Designing a nanobody against structural protein P5

How can a few protein loops grip a surface that is partly oily and partly polar? This site on structural protein P5, from an uncultured Rikenella species, mixes hydrophobic side chains with acids, amides and exposed backbone. A binder has to cover the first kind while replacing the hydrogen bonds that the others would make with water.

The target, possibly one domain of the protein, is: MAWGYRAMFVLLDTYKRRHGCDTLRQMIDRYAPPVENNTAAYINTVASRSHVAPDSRISTDNREVMVPIVSAMSFVENGVPAVAADVEAGWKLFIQYRP

The starting nanobody is: QVQLVESGGGLVQAGGSLRLSCAASGRSISTYAMGWFRQAPGKEREIVGAINRNGILTYYADSVRGRVTISRDYAQNTVYLQMNSLKPEDTAVYYCAAAESLFLFEAREPEAYDYWGQGTQVTVSS

Backbone model:
């Protein structure tokens, strides 16, 4: 799981650095587009659980913002609460092995 | 722990429809993300579509987008793949797969799935 969470941190960081996605909405629109997903429900669930407003600018270097976001995405994806230790380990791997 | 058995394959004319079934036993499908893959002769196994544990997220490969739908019946513990407007290129063995944990970006990777069915043949004649 830790490497799966690292991959998510890398993906969102790539969205910000290379594709100009600065907000939660922009990142999730790119990640899970409306054509095949209920993107609005995804965004609302992540915003609610992470306490990050959909249109607020976020920094993918900010652990205090990104760990709750990825934890909430894990919940949406898997239907169960993320194991906090696994998400934290993924963050440490992301910092240690930045692309 | 979960056992998966596909059915519903067969021979169909181009433009036709088929519904594949994946009957699960041993564990409830509610505990898994589910994927459908296919493998044509001489090709690698490729994603067709996937649905997450709670059914909120779906993914479909570009080659089938708009023509297939994944659905689940929790009471029958069964996952379905409805395929419409079938083309000869859809001819393949279709596999059902289950994963205890899966992110959407992993959905196309066979290695992300923990359990596999034996497959059902779909043949689309021109």
């Amino acid at each position: 799981m830790a490497w799966g969470y690292r991959a998510m941190f890398v993906l969102l960081d790539t969205y910000k650095r290379r594709h100009g996605c600065d907000t939660l909405r922009q990142m999730i629109d790119r990640y899970a587009p409306p054509v095949e997903n209920n993107t609005a429900a995804y965004i609302n669930t992540v915003a609610s659980r992470s306490h990050v407003a959909p249109d607020s600018r976020i920094s993918t270097d900010n652990r205090e913002v990104m760990v709750p976001i990825v934890s909430a995405m894990s919940f949406v994806e898997n239907g169960v609460p993320a194991v906090a230790a696994d998400v934290e380990a993924g963050w440490k791997l992301f910092i240690q092995y930045r692309p | 722990q979960v056992q998966l058995v596909e059915s519903g394959g067969g021979l169909v004319q181009a433009g036709g429809s088929l519904r594949l079934s994946c009957a699960a036993s041993g564990r409830s499908i509610s505990t898994y993300a589910m994927g459908w893959f296919r493998q044509a002769p001489g090709k690698e196994r490729e994603i067709v579509g996937a649905i997450n544990r709670n059914g909120i997220l779906t993914y479909y490969a570009d080659s089938v987008r708009g023509r297939v739908t994944i659905s689940r019946d929790y009471a029958q513990n069964t996952v379905y793949l409805q395929m419409n407007s079938l083309k000869p290129e859809d001819t393949a063995v279709y596999y059902c797969a289950a994963a205890e944990s899966l992110f959407l970006f992993e959905a196309r990777e066979p290695e992300a799935y923990d359990y596999w069915g034996q497959g059902t043949q779909v043949t689309v004649s021109s």

Every structure and outcome here is a computed prediction, with no binding measurement behind it. Numbering runs sequentially along each chain rather than following an antibody scheme. All edits are in the binder, within its CDR2 and CDR3 loops, and each mutant is compared with the parent sequence, the best design up to that point.

1. What does L102T do in CDR3? The mutant ranks far higher and becomes the parent sequence. Thr102 keeps leucine's backbone hydrogen bond to target Asn78 and adds packing on target Tyr5. Binder Arg53 and Asn54 gain hydrogen bonds and binder Phe103 reaches target Gly4, although binder Leu104 loses its contacts with target Tyr31 and Ala32. The shorter side chain may let the loop settle more closely.

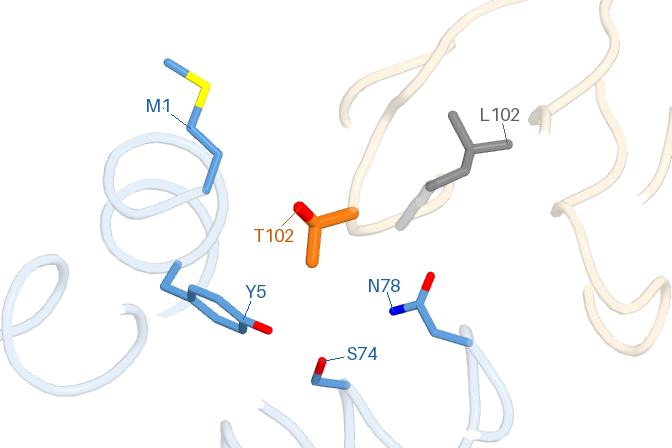
L102T, with the old side chain in gray, the new one in orange, and target Met1, Tyr5, Ser74 and Asn78 in blue. Dashes in these pictures mark polar contacts in a single prediction; the description keeps to bonds found in a majority of the models.

2. How do F103L and F105Y fare together in CDR3? They are expected to reduce affinity sharply. In the parent sequence, Phe103 lies against target Gly4, Tyr5, Met8, Met73, Ser74 and Glu77, while Phe105 covers target Ala7, Met8, Leu11 and Tyr31. The mutant cannot be placed reliably. Either a smaller side chain at 103 or a hydroxyl in the oily patch at 105 could be responsible.

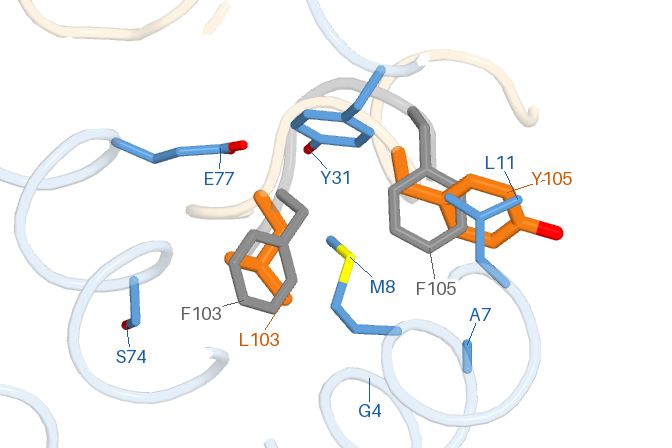
F103L and F105Y, with target Gly4, Ala7, Met8, Leu11, Tyr31, Ser74 and Glu77.

3. What follows from N54T and T58V in CDR2? This mutant outperforms in silico, and both edits carry forward. Thr54 packs on target Asn78, giving up asparagine's hydrogen bonds to the backbone of target Val76 and Glu77. Val58 keeps a backbone bond to target Asn37 but trades a hydrogen bond to target Glu36 for packing, and binder Arg65 now packs there too. Packing may be worth more than the lost bonds, though neither edit can be credited alone.

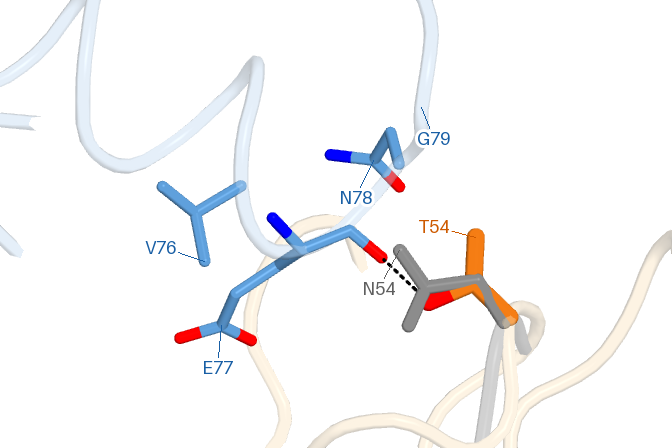
N54T, with target Val76, Glu77, Asn78 and Gly79.

4. Does R53K matter in CDR2? The score hardly moves, and the parent sequence keeps arginine. Lysine both packs on target Asn78 and hydrogen-bonds to it, just as Arg53 does. Both side chains are long, with a positively charged tip, which probably makes them interchangeable here.

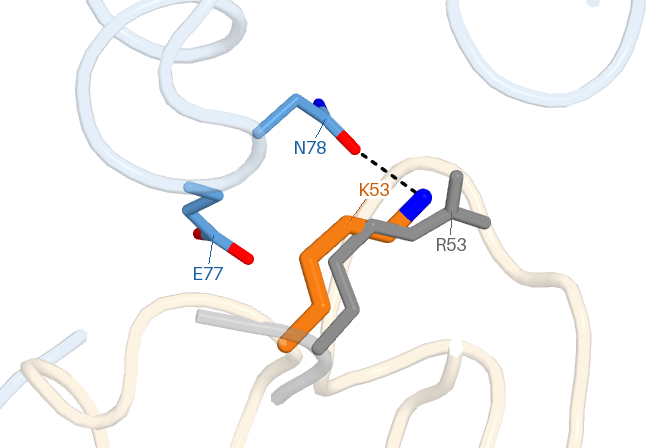
R53K, with target Glu77 and Asn78.

5. What about R53L in CDR2 with L104N in CDR3? The pair is far inferior by the score, and its binding geometry is uncertain. Leucine cannot supply Arg53's side-chain hydrogen bond to target Asn78. Leu104 bonds to target Glu77 through its backbone, which asparagine could also do in principle. The two effects cannot be separated.

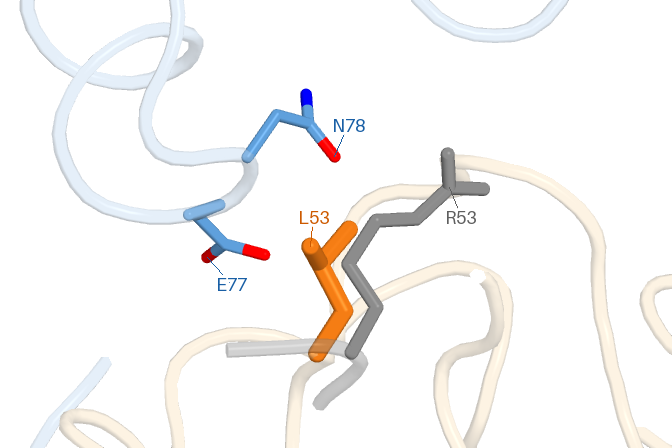
R53L, with target Glu77 and Asn78.

6. How does CDR3 respond to T102M? Predicted affinity falls steeply. The backbone bond to target Asn78 survives, but Thr102's packing on target Met1 and Tyr5 disappears, and binder Phe103 leaves target Gly4. Methionine, like the original leucine, seems too bulky to sit as threonine does.

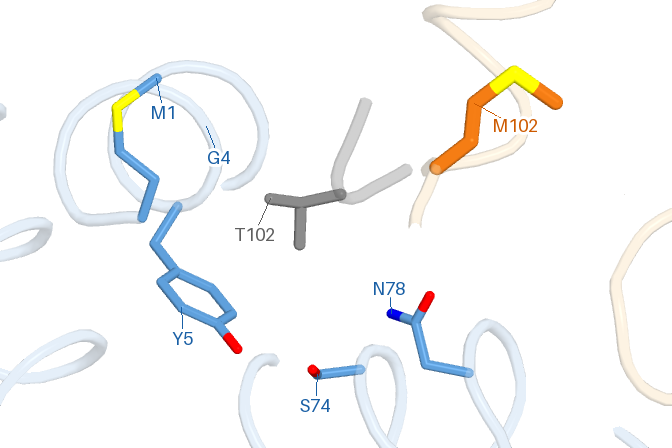
T102M, with target Met1, Gly4, Tyr5, Ser74 and Asn78.

7. Where do Y59S in CDR2 and T102G in CDR3 leave the design? It ranks much lower. Gly102 only grazes target Glu77, losing threonine's contacts with target Met1, Tyr5 and Asn78. Ser59 brushes target Glu36, where tyrosine had no steady contact. Binder Tyr60 gains a backbone bond to that glutamate, but binder Arg53 lets go of target Asn78, and binder Leu57 of target Tyr31. Glycine may loosen the loop, though Y59S could contribute.

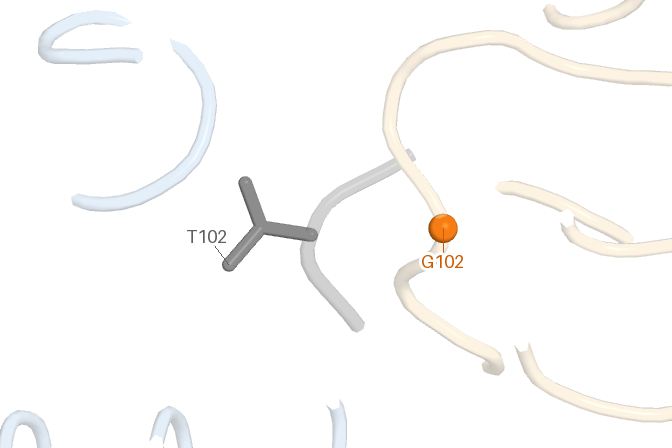
T102G, with the old binder laid onto the new pose and no target residue near enough to draw.

8. What happens with L57F in CDR2 and F103I in CDR3? The mutant underperforms badly in silico, with no dependable model of the complex. Leu57 normally nestles among target Tyr31, Ala32, Asn37, Tyr42 and Glu77, and Phe103 spans the helical surface around target Met8 and Ser74. Both replacements remain hydrophobic, so altered shape at either site is a plausible cause.

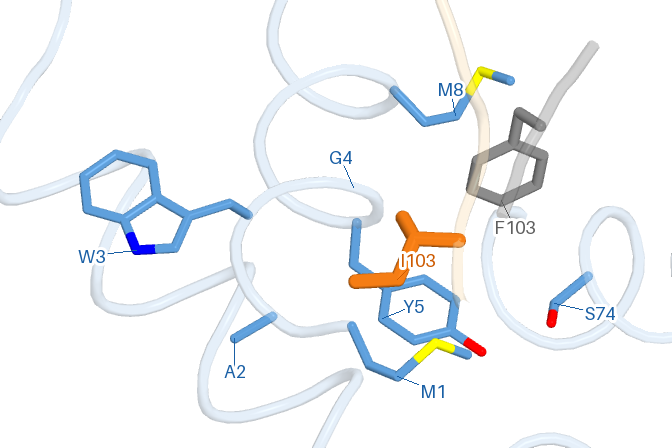
F103I, laid onto the earlier design's pose, with target residues including Gly4, Tyr5, Met8 and Ser74.

9. How do Y59F in CDR2 and T102N in CDR3 compare with the parent sequence? They rank lower. Phe59 makes only a glancing contact with target Glu36. Asn102 retains the backbone bond to target Asn78 and bonds to the backbone of target Met1, but lacks threonine's packing on Met1 and Tyr5. The new bond may not repay that loss, although Y59F's share is unknown.

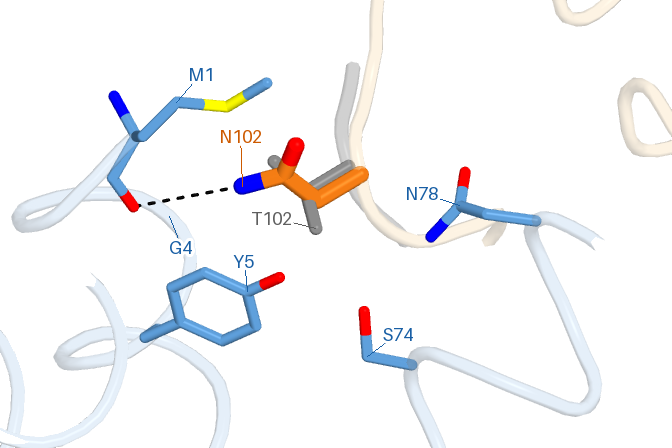
T102N, with target Met1, Gly4, Tyr5, Ser74 and Asn78.

10. What is the effect of L104K in CDR3? It is expected to reduce affinity greatly, and the model finds no convincing arrangement. Leu104's only steady contact is its backbone bond to target Glu77, so the contacts do not explain this well. Leucine may help shape the loop in a way that lysine cannot, even with target acids nearby.

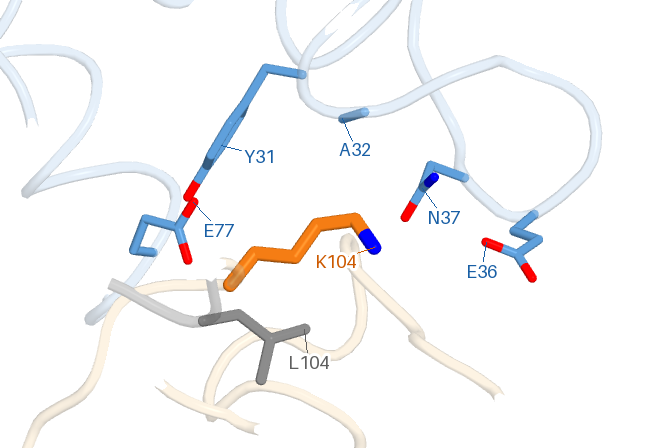
L104K, with target Tyr31, Ala32, Glu36, Asn37 and Glu77.

11. What does V58E bring to CDR2? The result is inferior by the score. Glu58 preserves the backbone bond to target Asn37 but loses valine's packing on target Glu36. It also puts one acid beside another, so repulsion probably adds to the cost.

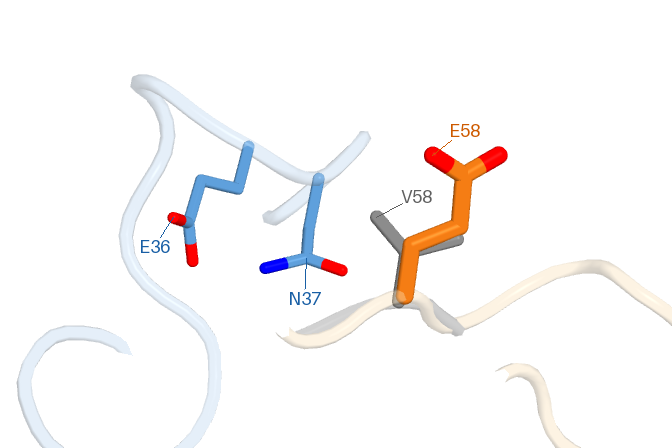
V58E, with target Glu36 and Asn37.

12. How do L57Q in CDR2 and F105W in CDR3 perform? They rank far below the parent sequence, and the binder's position is unresolved. Glutamine brings a polar amide to where Leu57 meets target Tyr31 and Tyr42. Tryptophan enlarges the ring that meets target Ala7, Met8 and Leu11. Either could disrupt the packing.

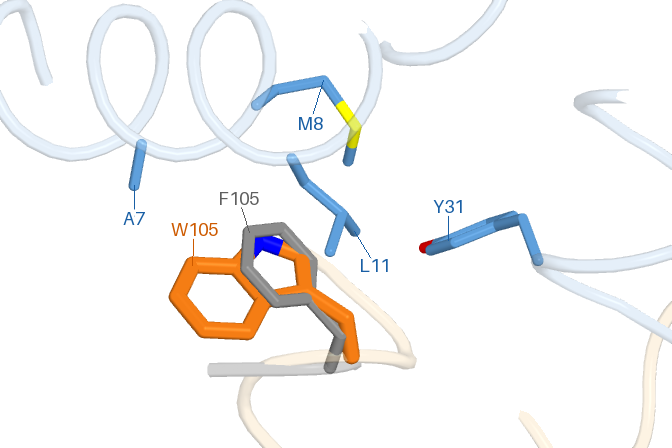
F105W, with target Ala7, Met8, Leu11 and Tyr31.

13. What comes of I56L in CDR2 with L104Y in CDR3? Modelled affinity drops heavily. Leu56, like isoleucine, just skims target Asn37 and Val76. Tyr104 keeps the bond to target Glu77, adds a backbone bond to target Tyr31, and packs on that residue and target Ala32. However, binder Arg53 loses its hydrogen bond, binder Leu57 leaves target Tyr31, and binder Thr102 leaves target Tyr5. The ring may gain contacts at its neighbors' expense, though I56L is not ruled out.

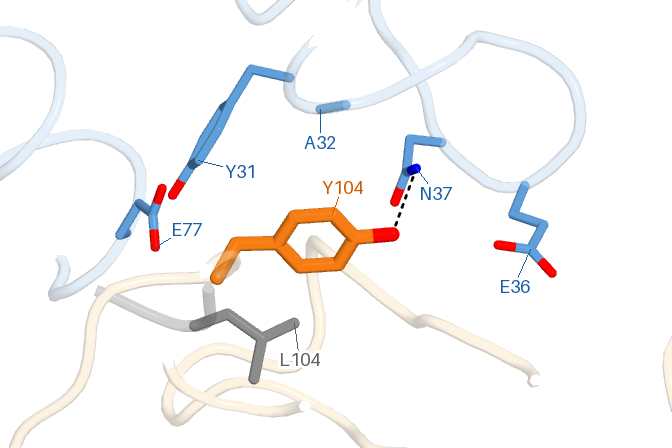
L104Y, with target Tyr31, Ala32, Glu36, Asn37 and Glu77.

14. What does R53M do in CDR2? This mutant is markedly inferior by the score and cannot be positioned with confidence. Methionine offers a long chain that might pack on target Asn78, but no charged tip. Since lysine is tolerated, the position appears to need positive charge or polarity, perhaps because target Glu77 is close.

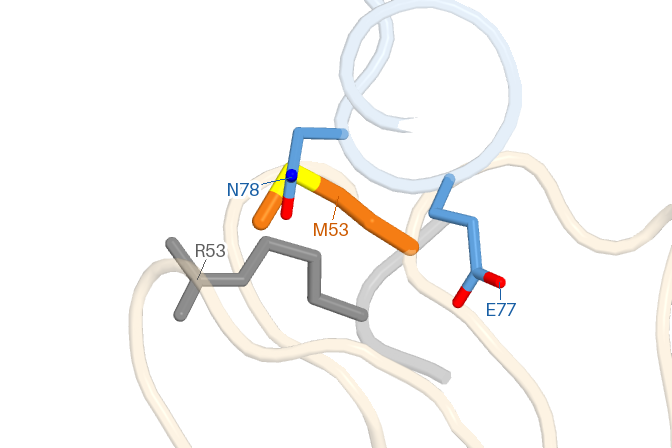
R53M, with target Glu77 and Asn78.

15. How does F105L fare in CDR3? It is expected to enhance affinity and joins the parent sequence. Leucine covers the same target Ala7, Met8, Leu11 and Tyr31 as phenylalanine, and gains a backbone bond to Tyr31. Binder Arg108 now bonds to that tyrosine's backbone, and binder Phe103 reaches target Val70. The smaller side chain may allow a closer approach. Binder Arg53 loses its hydrogen bond to target Asn78, so that bond alone seems not to explain arginine's value.

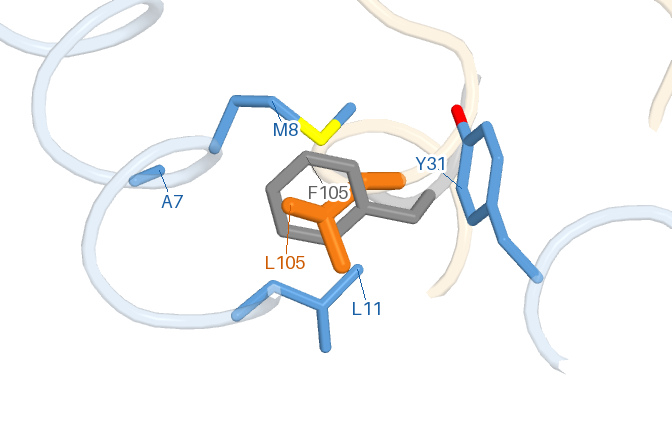
F105L, with target Ala7, Met8, Leu11 and Tyr31.

16. What follows from N52K in CDR2? The mutant falls far down the ranking, without a trustworthy bound structure. Asn52 hydrogen-bonds to the backbone of target Glu77. Although lysine complements a glutamate's charge, it is probably too long to reproduce that short link to the main chain.

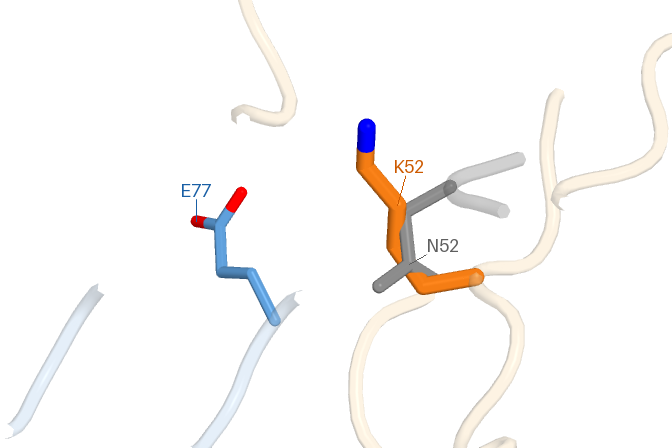
N52K, with target Glu77.

17. What about T54V in CDR2 with E106Q in CDR3? Together they underperform severely in silico, leaving the complex poorly defined. Thr54 packs on target Asn78 and Glu106 on target Gly4. Both replacements preserve shape, so that packing does not explain the result. The missing hydroxyl or the missing charge may matter.

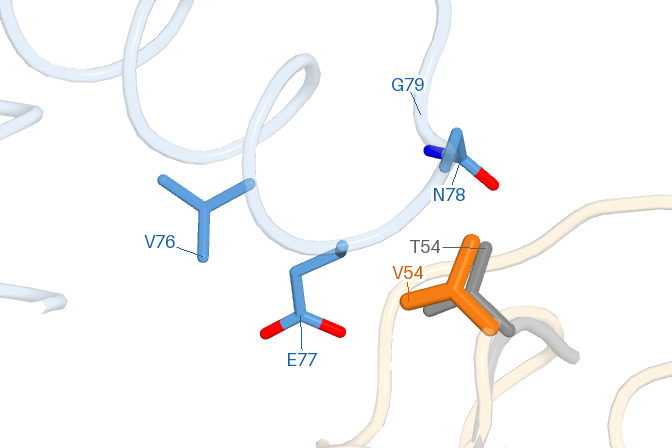
T54V, with target Val76, Glu77, Asn78 and Gly79.

18. What does L57F do by itself in CDR2? It is predicted to reduce affinity substantially. Phe57 keeps leucine's contacts with target Tyr31, Ala32, Asn37 and Glu77 but misses target Tyr42. Binder Asn52 gains packing on target Glu77, while binder Arg108 loses its bond to target Tyr31. The ring probably seats less well than leucine, which could also account for the outcome of mutant 8.

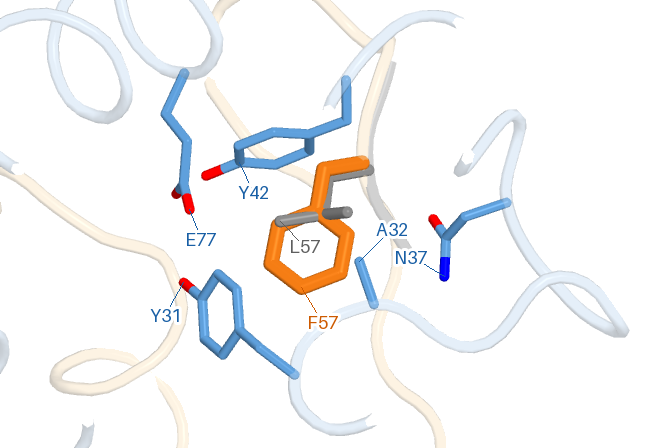
L57F, with target Tyr31, Ala32, Asn37, Tyr42 and Glu77.

19. How does CDR3 respond to F103R? The mutant ranks much lower, and no reliable binding mode emerges. Phe103 touches target Gly4, Tyr5, Met8, Val70, Met73, Ser74 and Glu77. Arginine might pair with the glutamate, but it would put a charge into a largely nonpolar cleft and probably cannot fill it as a ring does.

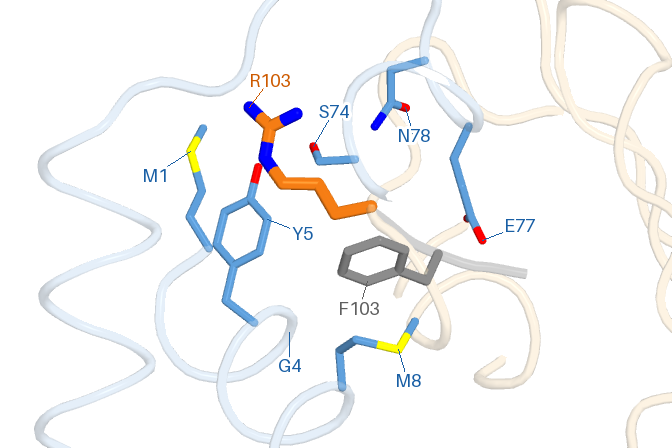
F103R, with target Met1, Gly4, Tyr5, Met8, Ser74, Glu77 and Asn78.

The best design overall is mutant 15, which carries N54T, T58V, L102T and F105L. It ranks far above the starting nanobody, and its predicted interface is moderately confident.

Its sequence is: QVQLVESGGGLVQAGGSLRLSCAASGRSISTYAMGWFRQAPGKEREIVGAINRTGILVYYADSVRGRVTISRDYAQNTVYLQMNSLKPEDTAVYYCAAAESTFLLEAREPEAYDYWGQGTQVTVSS

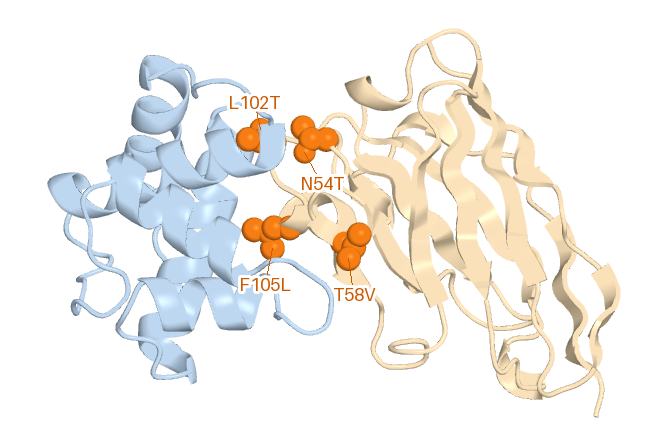
The final complex, with the target in pale blue, the binder in pale orange, and side chains that differ from the start as orange spheres.

What does this target want from a binder? In CDR3, the predictions favor compact threonine at 102 against target Tyr5, phenylalanine at 103 between the target helices, and leucine at 105 on the patch around target Met8 and Leu11. Leucine stays at 104, where the main chain bonds to target Glu77. Backbone bonds from positions 102 and 105 to target Asn78 and Tyr31 also support this loop.

In CDR2, they favor a short amide at 52 for the backbone of target Glu77, arginine or lysine at 53, and leucine at 57 beside target Tyr31 and Tyr42. Thr54 and Val58 are favored as a pair, with Val58 and framework Arg65 meeting target Glu36.

The predictions argue against longer side chains at 102, positive charge at 52, 103 or 104, methionine at 53, a ring at 57, and an acid at 58. Overall, they favor side chains sized to leave their neighbors' contacts and the backbone hydrogen bonds in place.